# Designing a minibinder against siroheme decarboxylase

The target is bacterial siroheme decarboxylase.

Target sequence: MDSKTKKVLSELQDGFKLETKPFTRIAKELNTTEEEVIDIIKDSLNSGIVRRIGLAVRPEKIGFEENALIAWQVSQDKIEEVGEDLAKINEISHCYERDCPPNWPYNLFTMVHTKSAQDLERLIEDIKNKHNLSNYKVYRTKKEFKKTSMRYFND

Starting binder: MSPFALVREFPGEGYLYVSSEDVKPSDIKNEEDLKKLARKIAKALVKIIKKMPPSQKKEAIEEAAIALKQLVDLFGKMLKRSKEKN

Folding the sequences together gives this model.
Amino acid sequence: MDSKTKKVLSELQDGFKLETKPFTRIAKELNTTEEEVIDIIKDSLNSGIVRRIGLAVRPEKIGFEENALIAWQVSQDKIEEVGEDLAKINEISHCYERDCPPNWPYNLFTMVHTKSAQDLERLIEDIKNKHNLSNYKVYRTKKEFKKTSMRYFND
Amino acid sequence: MSPFALVREFPGEGYLYVSSEDVKPSDIKNEEDLKKLARKIAKALVKIIKKMPPSQKKEAIEEAAIALKQLVDLFGKMLKRSKEKN
């Protein structure tokens, strides 16, 4: 993937500024034409480098009142299926597997956003029953000290 | 680079995606397809905004309108570029 394509896609990764002519600005920064920027975006969608472009809404704009990290124990033979299924749930913003230190069985982690504690409990019960999971911990957010990046690849 | 890139309205926040998985440039063949896309996304945005606290609805409506306009403009430009190359 060439450097111009990488630069255009990096502008999309963080979203557009709410401005009248974002493609004109991007073209100017890359010393190219708006037409080339649009062609790069179109080709990237067609090739599958970019899976989709759409609108994202912050959870607090839709009234979510409960934020929780849930740590699940999932057997290795089920981890891929469970992880992929949980990643499809609208209330889950992040779903990832991590290596376990000694004596720590929780290997699948979900950041969950619901409107209430009751909705959170209902969602947990649905996941438990669907995937027959019995061992999990719920860590409710008390205070958020930093919210600078919600990137999927923060490493 | 992620294998999918998103139009991200608010970097650093959690995300709920409205209608990103059903649209490719090839799905937009004319202006009527673009209007259908805009209506589909607007309907989804209305459903989401209705769930918001009243104090947030005005700002959410204003931001959603701008973001929808930007998305429609992007696909509109893609449509024009396809016609010019044919």
């Amino acid at each position: 993937m060439d450097s111009k394509t990488k630069k255009v896609l990096s502008e999309l990764q963080d979203g557009f500024k709410l401005e009248t002519k974002p493609f004109t600005r991007i073209a100017k920064e890359l010393n190219t034409t708006e037409e080339e920027v649009i062609d790069i975006i179109k080709d990237s969608l067609n090739s599958g480098i970019v899976r989709r472009i759409g609108l994202a809404v912050r959870p607090e704009k839709i009234g979510f009142e409960e934020n929780a990290l849930i740590a699940w124990q999932v057997s290795q033979d089920k981890i891929e299926e469970v992880g992929e299924d949980l990643a499809k749930i609208n209330e889950i913003s992040h779903c990832y597997e991590r290596d376990c230190p000694p004596n720590w069985p929780y290997n699948l982690f979900t950041m969950v956003h619901t409107k209430s504690a009751q909705d959170l409990e209902r969602l947990i019960e649905d996941i438990k029953n669907k995937h027959n999971l019995s061992n999990y911990k719920v860590y409710r957010t008390k205070k958020e000290f930093k919210k600078t990046s919600m990137r999927y690849f923060n490493d | 680079m992620s294998p999918f890139a998103l139009v991200r309205e608010f970097p650093g926040e959690g995300y709920l995606y409205v209608s990103s998985e059903d649209v490719k440039p090839s799905d937009i063949k004319n202006e009527e397809d673009l209007k259908k896309l805009a209506r589909k996304i607007a309907k989804a945005l209305v459903k989401i905004i209705k769930k918001m606290p009243p104090s947030q609805k005005k700002e959410a409506i204003e931001e959603a309108a701008i973001a929808l306009k930007q998305l429609v403009d992007l696909f509109g430009k893609m449509l024009k570029r396809s016609k010019e190359k044919n």

All structures and binding changes here are computational predictions, not measurements.

## Round 1: L45F

Once L45F is introduced into the binder, the predicted interaction weakens. In helix 1, L45 rests against target L55. With phenylalanine the binder cannot be placed reliably, perhaps because the ring is too bulky. The starting design remains the parent, the best design so far, on which each replacement is made.

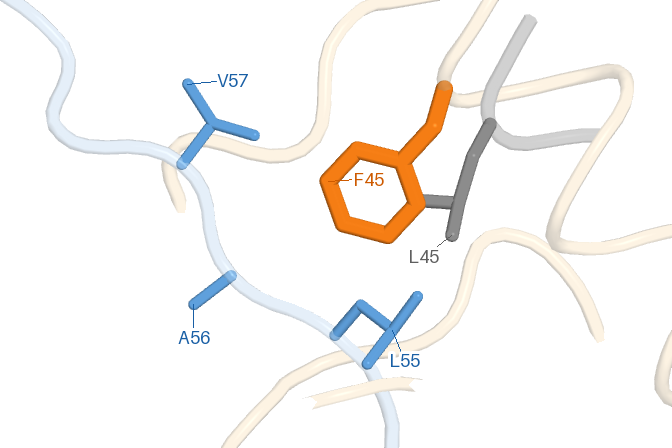
L45F near target L55, A56 and V57, with the old side chain gray, the new one orange and target residues blue. These views use one predicted model apiece and draw its polar contacts as dashes; the description keeps to bonds found in a majority of the models.

## Round 2: G12L

The G12L variant is predicted to perform on par with the parent. Loop residue G12 has no stable target partner, and leucine only grazes target H94 and S149. Binder E13 and Y15 gain contacts while L16 loses target F64, with no clear net benefit. Glycine stays.

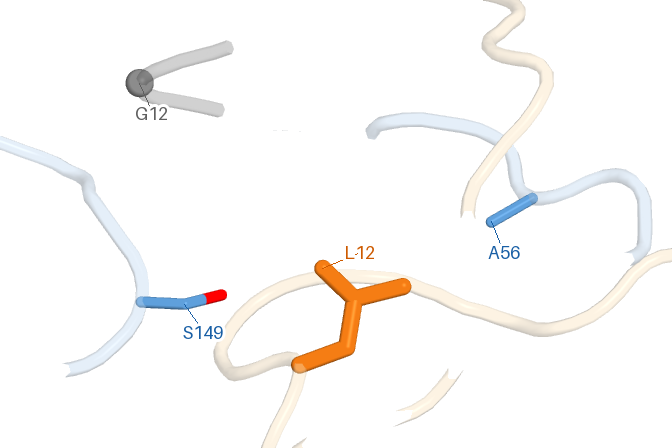
G12L near target A56 and S149, with the old binder overlaid on the new pose.

## Round 3: L6N + S20N

Computed scoring places L6N + S20N far below the parent. L6, in strand 1, only brushes target L12 and G15, as loop residue S20 does target R52. The variant has no dependable pose, and such light contacts do not explain why. Both replacements are dropped.

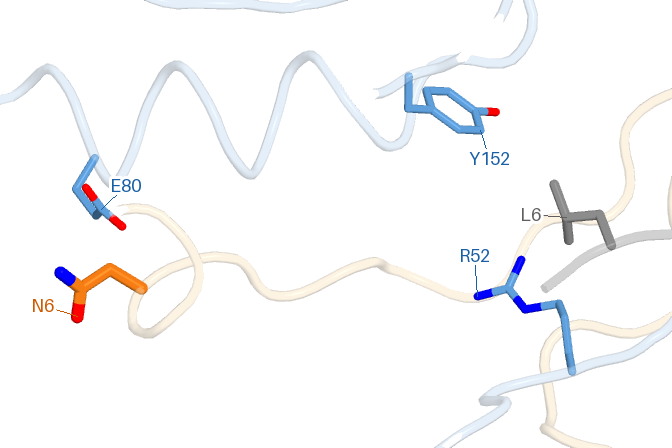
L6N overlaid on the parent's pose, with target R52, E80 and Y152.

## Round 4: L71K

With L71K, the modelled interaction weakens sharply. From helix 2, L71 lies against target I53 and L55. Lysine would bring a charge onto this hydrophobic patch, which probably explains why no convincing complex emerges. The parent keeps leucine.

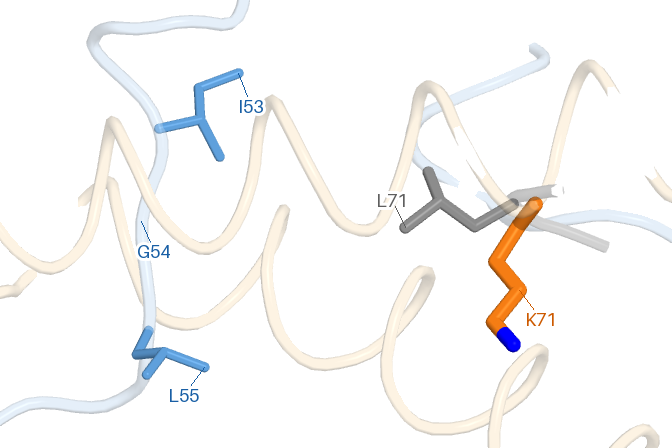
L71K beside target I53, G54 and L55.

## Round 5: L16N + Y17F

The L16N + Y17F variant is predicted to outperform the parent. In this binder loop, N16 keeps the backbone hydrogen bond to target V57 and trades contact with target F64 for V57, P59 and S93. Where Y17 skimmed target L55 and A56, F17 settles against R52, G54 and L55. Losing the hydroxyl may let the ring sit closer, though neither replacement is tested alone. Both enter the new parent.

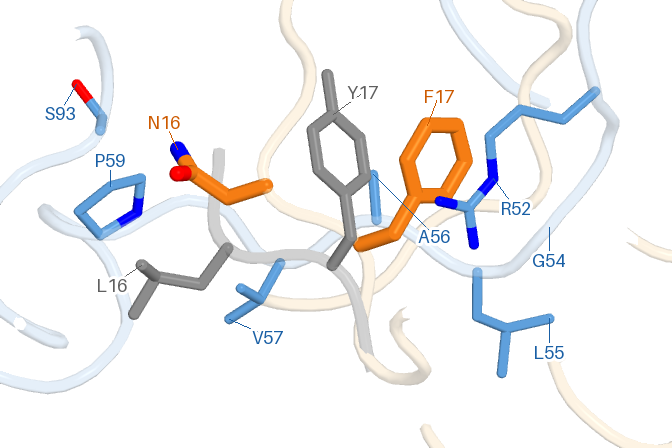
L16N + Y17F among target R52, G54, L55, A56, V57, P59 and S93.

## Round 6: S2P + V7K

Scoring puts S2P + V7K far below the parent in predicted binding. Near the N terminus, binder S2 touches target L18 and hydrogen-bonds through its backbone to R58. In strand 1, V7 pairs with the backbone of target G54 and contacts A56. The variant's placement is uncertain: proline may constrain the backbone, or lysine may suit valine's site poorly. Neither is kept.

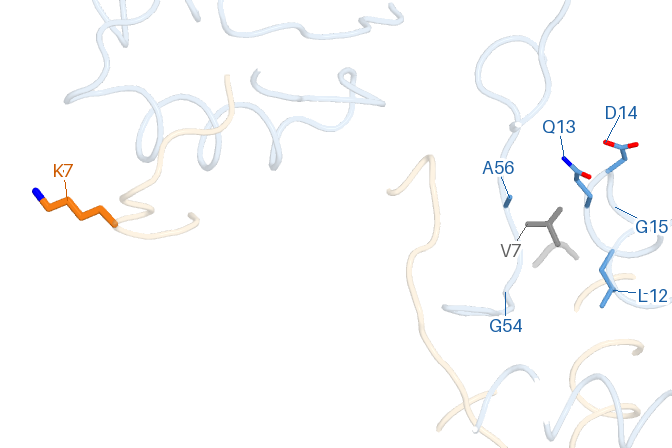
V7K overlaid on the parent's pose, with target L12 to G15, G54 and A56.

## Round 7: A5Q + V7K

Once A5Q + V7K is introduced, predicted binding weakens greatly. These strand 1 positions exchange backbone bonds with target A56 and G54 for bonds with D99 and E97 as the binder shifts. K7 forms salt bridges with both acidic residues, suggesting that its charge favors a different site. The parent stands.

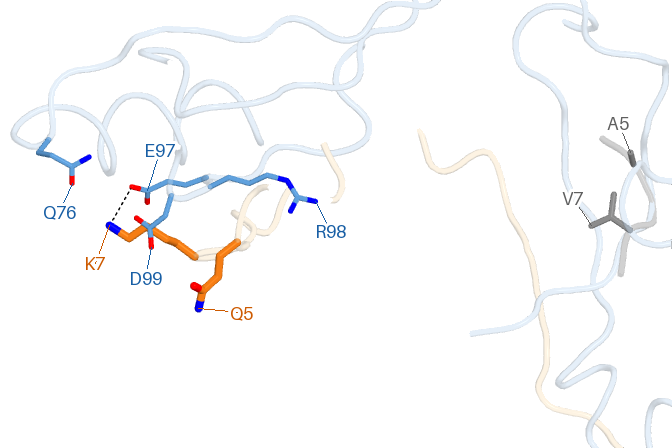
A5Q + V7K near target Q76, E97, R98 and D99, with the old binder overlaid on the new pose.

## Round 8: M78E

The M78E variant performs far worse than the parent in the prediction. In helix 2, M78 nestles among target I38, K42 and L45, whereas the glutamate variant finds no reliable pose. Despite the nearby lysine, this surface seems to favor nonpolar packing. Methionine is retained.

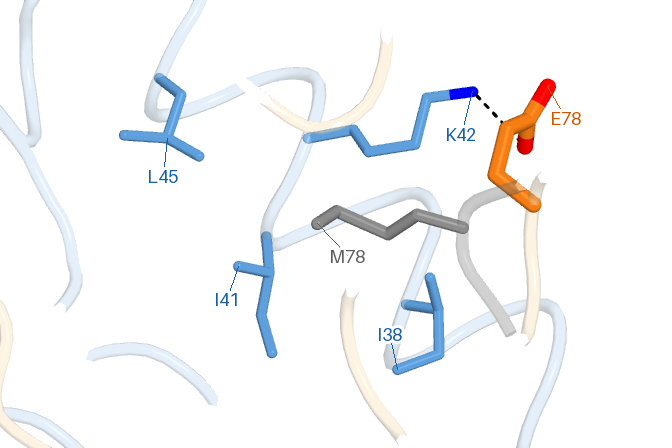
M78E among target I38, I41, K42 and L45.

## Round 9: R8I

Computed scoring places R8I above the parent. In strand 1, R8 hydrogen-bonds to target L9, L12 and Q13. Isoleucine gives up those bonds but keeps the packing against target L12, V50 and I53, while binder F75 also reaches I53. This hydrophobic cluster probably accommodates a compact nonpolar group better than a charged one. R8I is carried forward.

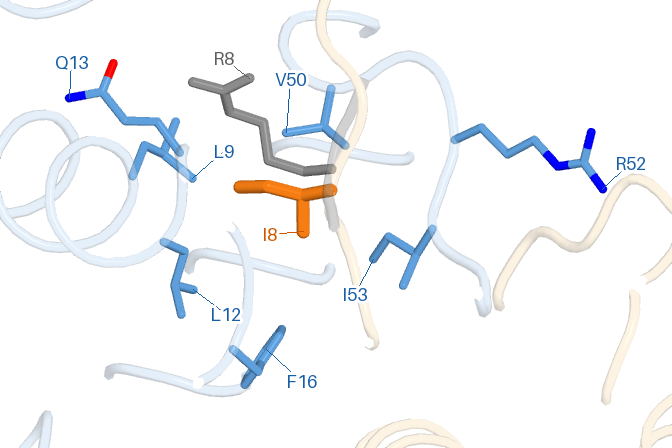
R8I with target L9, L12, Q13, V50 and I53.

## Round 10: M78Q

With M78Q, the expected interaction becomes much weaker. In the current parent, M78 contacts target I41 and K42. Glutamine holds only K42, and binder S82 loses its hydrogen bond to that lysine. Since a neutral amide also fares badly, polarity rather than charge alone is the likely problem. M78 stays.

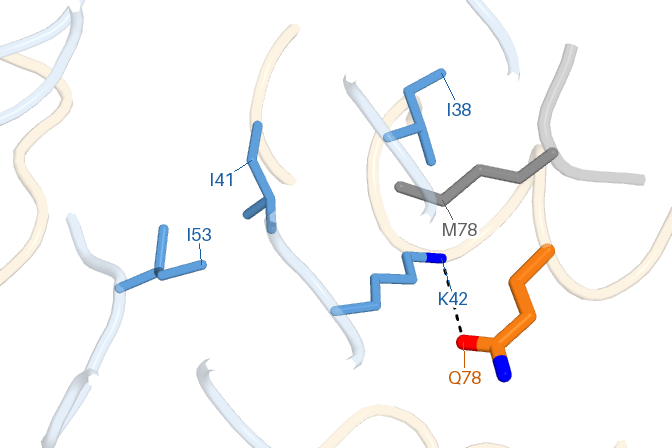
M78Q near target I38, I41, K42 and I53.

## Round 11: F4Y

The F4Y variant is predicted to perform far worse than the parent. Either ring at this strand 1 position rests on target V57, and the only contact lost is between binder F75 and target I53. The contacts do not account for so large a drop. F4 is kept.

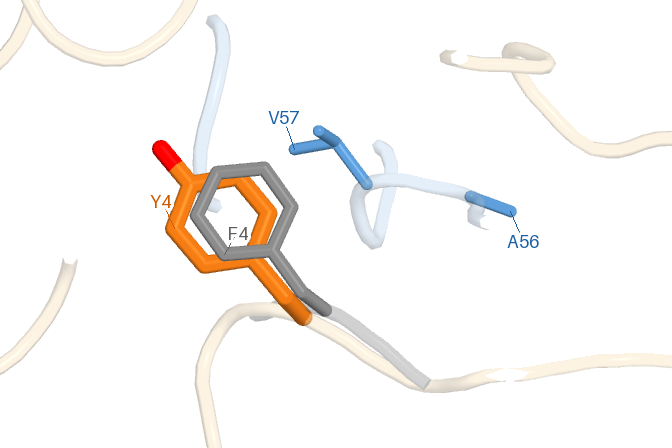
F4Y beside target A56 and V57, with the old binder overlaid on the new pose.

## Round 12: Q70K

Scoring leaves Q70K far below the parent in modelled binding. From helix 2, both side chains hydrogen-bond to the backbone of target K17 and E19. Packing moves from target P22 to L18, which binder E63 no longer touches. Holding a charge against this loop may be costly even with the bonds intact. The parent is unchanged.

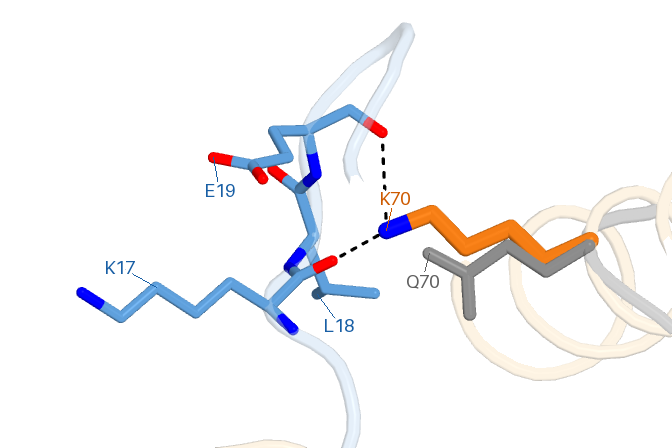
Q70K at target K17, L18 and E19, with the old binder overlaid on the new pose.

## Round 13: F10I

Once F10I is introduced, predicted binding falls steeply. Loop residue F10 spans target L9, Q13, V50, Y152 and F153, but isoleucine reaches only F153. The smaller, branched side chain apparently cannot cover the same surface, and it is discarded.

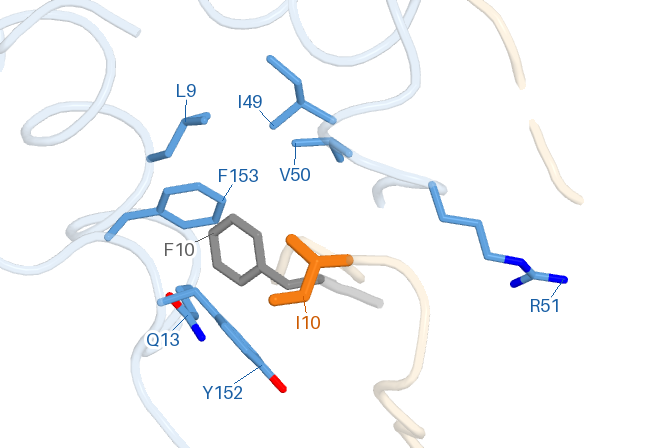
F10I among target L9, Q13, V50, Y152 and F153.

## Round 14: F10M + K51V

The F10M + K51V variant is computed to perform far worse than the parent. It removes the F10 ring and shortens K51, which leans on target F64 from helix 1. No trustworthy pose results. Loss of the ring would fit round 13, but K51V may contribute too. Neither is adopted.

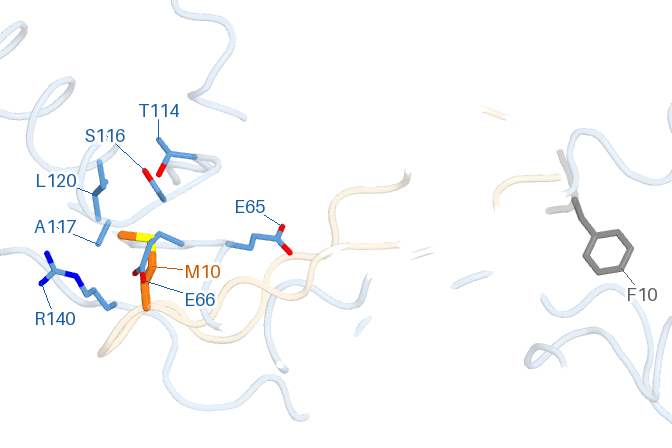
F10M overlaid on the parent's pose, with target E65, E66, T114, S116, A117, L120 and R140.

## Round 15: P11V + S19Y

Computed scoring ranks P11V + S19Y below the parent. Both loop positions switch backbone hydrogen-bond partners: position 11 from target Y152 to I49, and position 19 from target R52 to V57. Binder L6 loses target L55, and N16 loses target P59, so the loop may rearrange at the expense of existing packing. The pair is set aside.

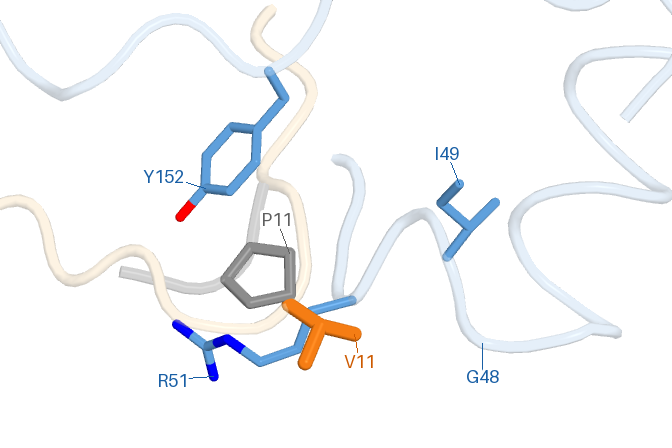
P11V near target G48, I49, R51 and Y152.

## Round 16: A5Q

With A5Q alone, the predicted interaction strengthens. Glutamine preserves alanine's strand pairing with target A56, touches G15, and adds hydrogen bonds to R58 and the backbone of D14 and F16. Its amide reaches partners that a methyl group cannot. This points to V7K as the likely liability in round 7, although the parent has since changed. A5Q joins the parent.

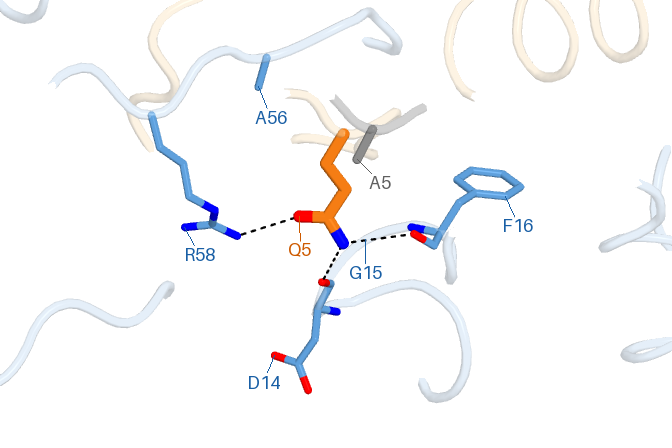
A5Q with target D14, G15, F16, A56 and R58.

## Round 17: P3L + I41S

The P3L + I41S variant is predicted to perform better than the parent. In the N-terminal loop, L3 keeps proline's backbone bond to target R58 and its packing against K61 and I62. In helix 1, position 41 hardly meets target L55 before or after. Elsewhere, binder S2, V18 and P53 gain contacts, while F10 loses target Y152 and F153. The local contacts do not explain the gain, and neither replacement can take sole credit. Both are kept.

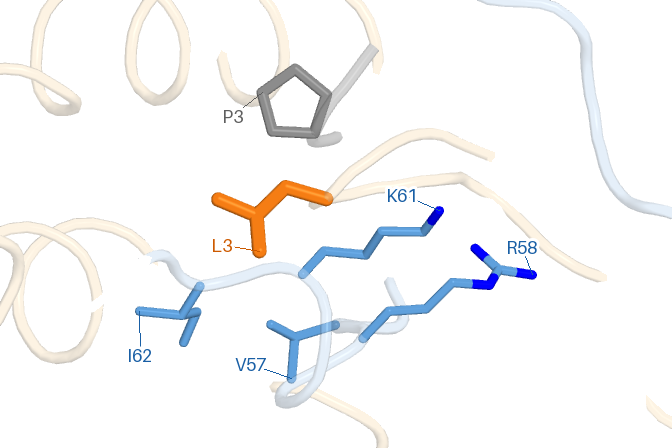
P3L beside target V57, R58, K61 and I62.

## The final design

The best design combines P3L + A5Q + R8I + L16N + Y17F + I41S. Its interface is confidently modelled, and its predicted binding is far better than at the start.

Final sequence: MSLFQLVIEFPGEGYNFVSSEDVKPSDIKNEEDLKKLARKSAKALVKIIKKMPPSQKKEAIEEAAIALKQLVDLFGKMLKRSKEKN

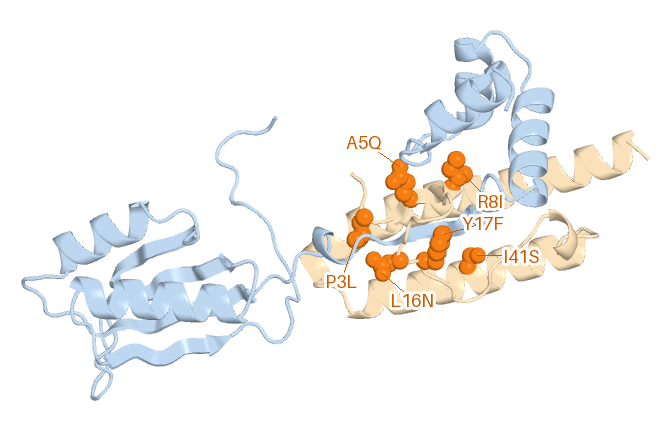
The final complex, with the target pale blue, the binder pale orange and the replaced side chains as orange spheres.

## What this target wants from a binder

The predictions favor a binder whose first strand and adjoining loops form backbone hydrogen bonds along target R51 to R58. Here they prefer phenylalanine over tyrosine at binder position 4, a hydrogen-bonding glutamine at 5, valine at 7, a compact hydrophobe at 8 and an aromatic ring at 10. N16 with F17, and L3 with S41, are supported only as pairs.

In the binder's helices, the predictions favor leucines at 45 and 71 against target L55, a neutral amide at 70 for the backbone of target K17 and E19, and nonpolar methionine at 78 against target I38 and K42.

They disfavor lysine at binder positions 70 and 71 and probably 7, polar groups at 78, a bulky ring at 45, and loss of the ring at 10. Polar side chains appear to help where they reach the target's backbone, while its hydrophobic patches are best met with nonpolar side chains of matching size.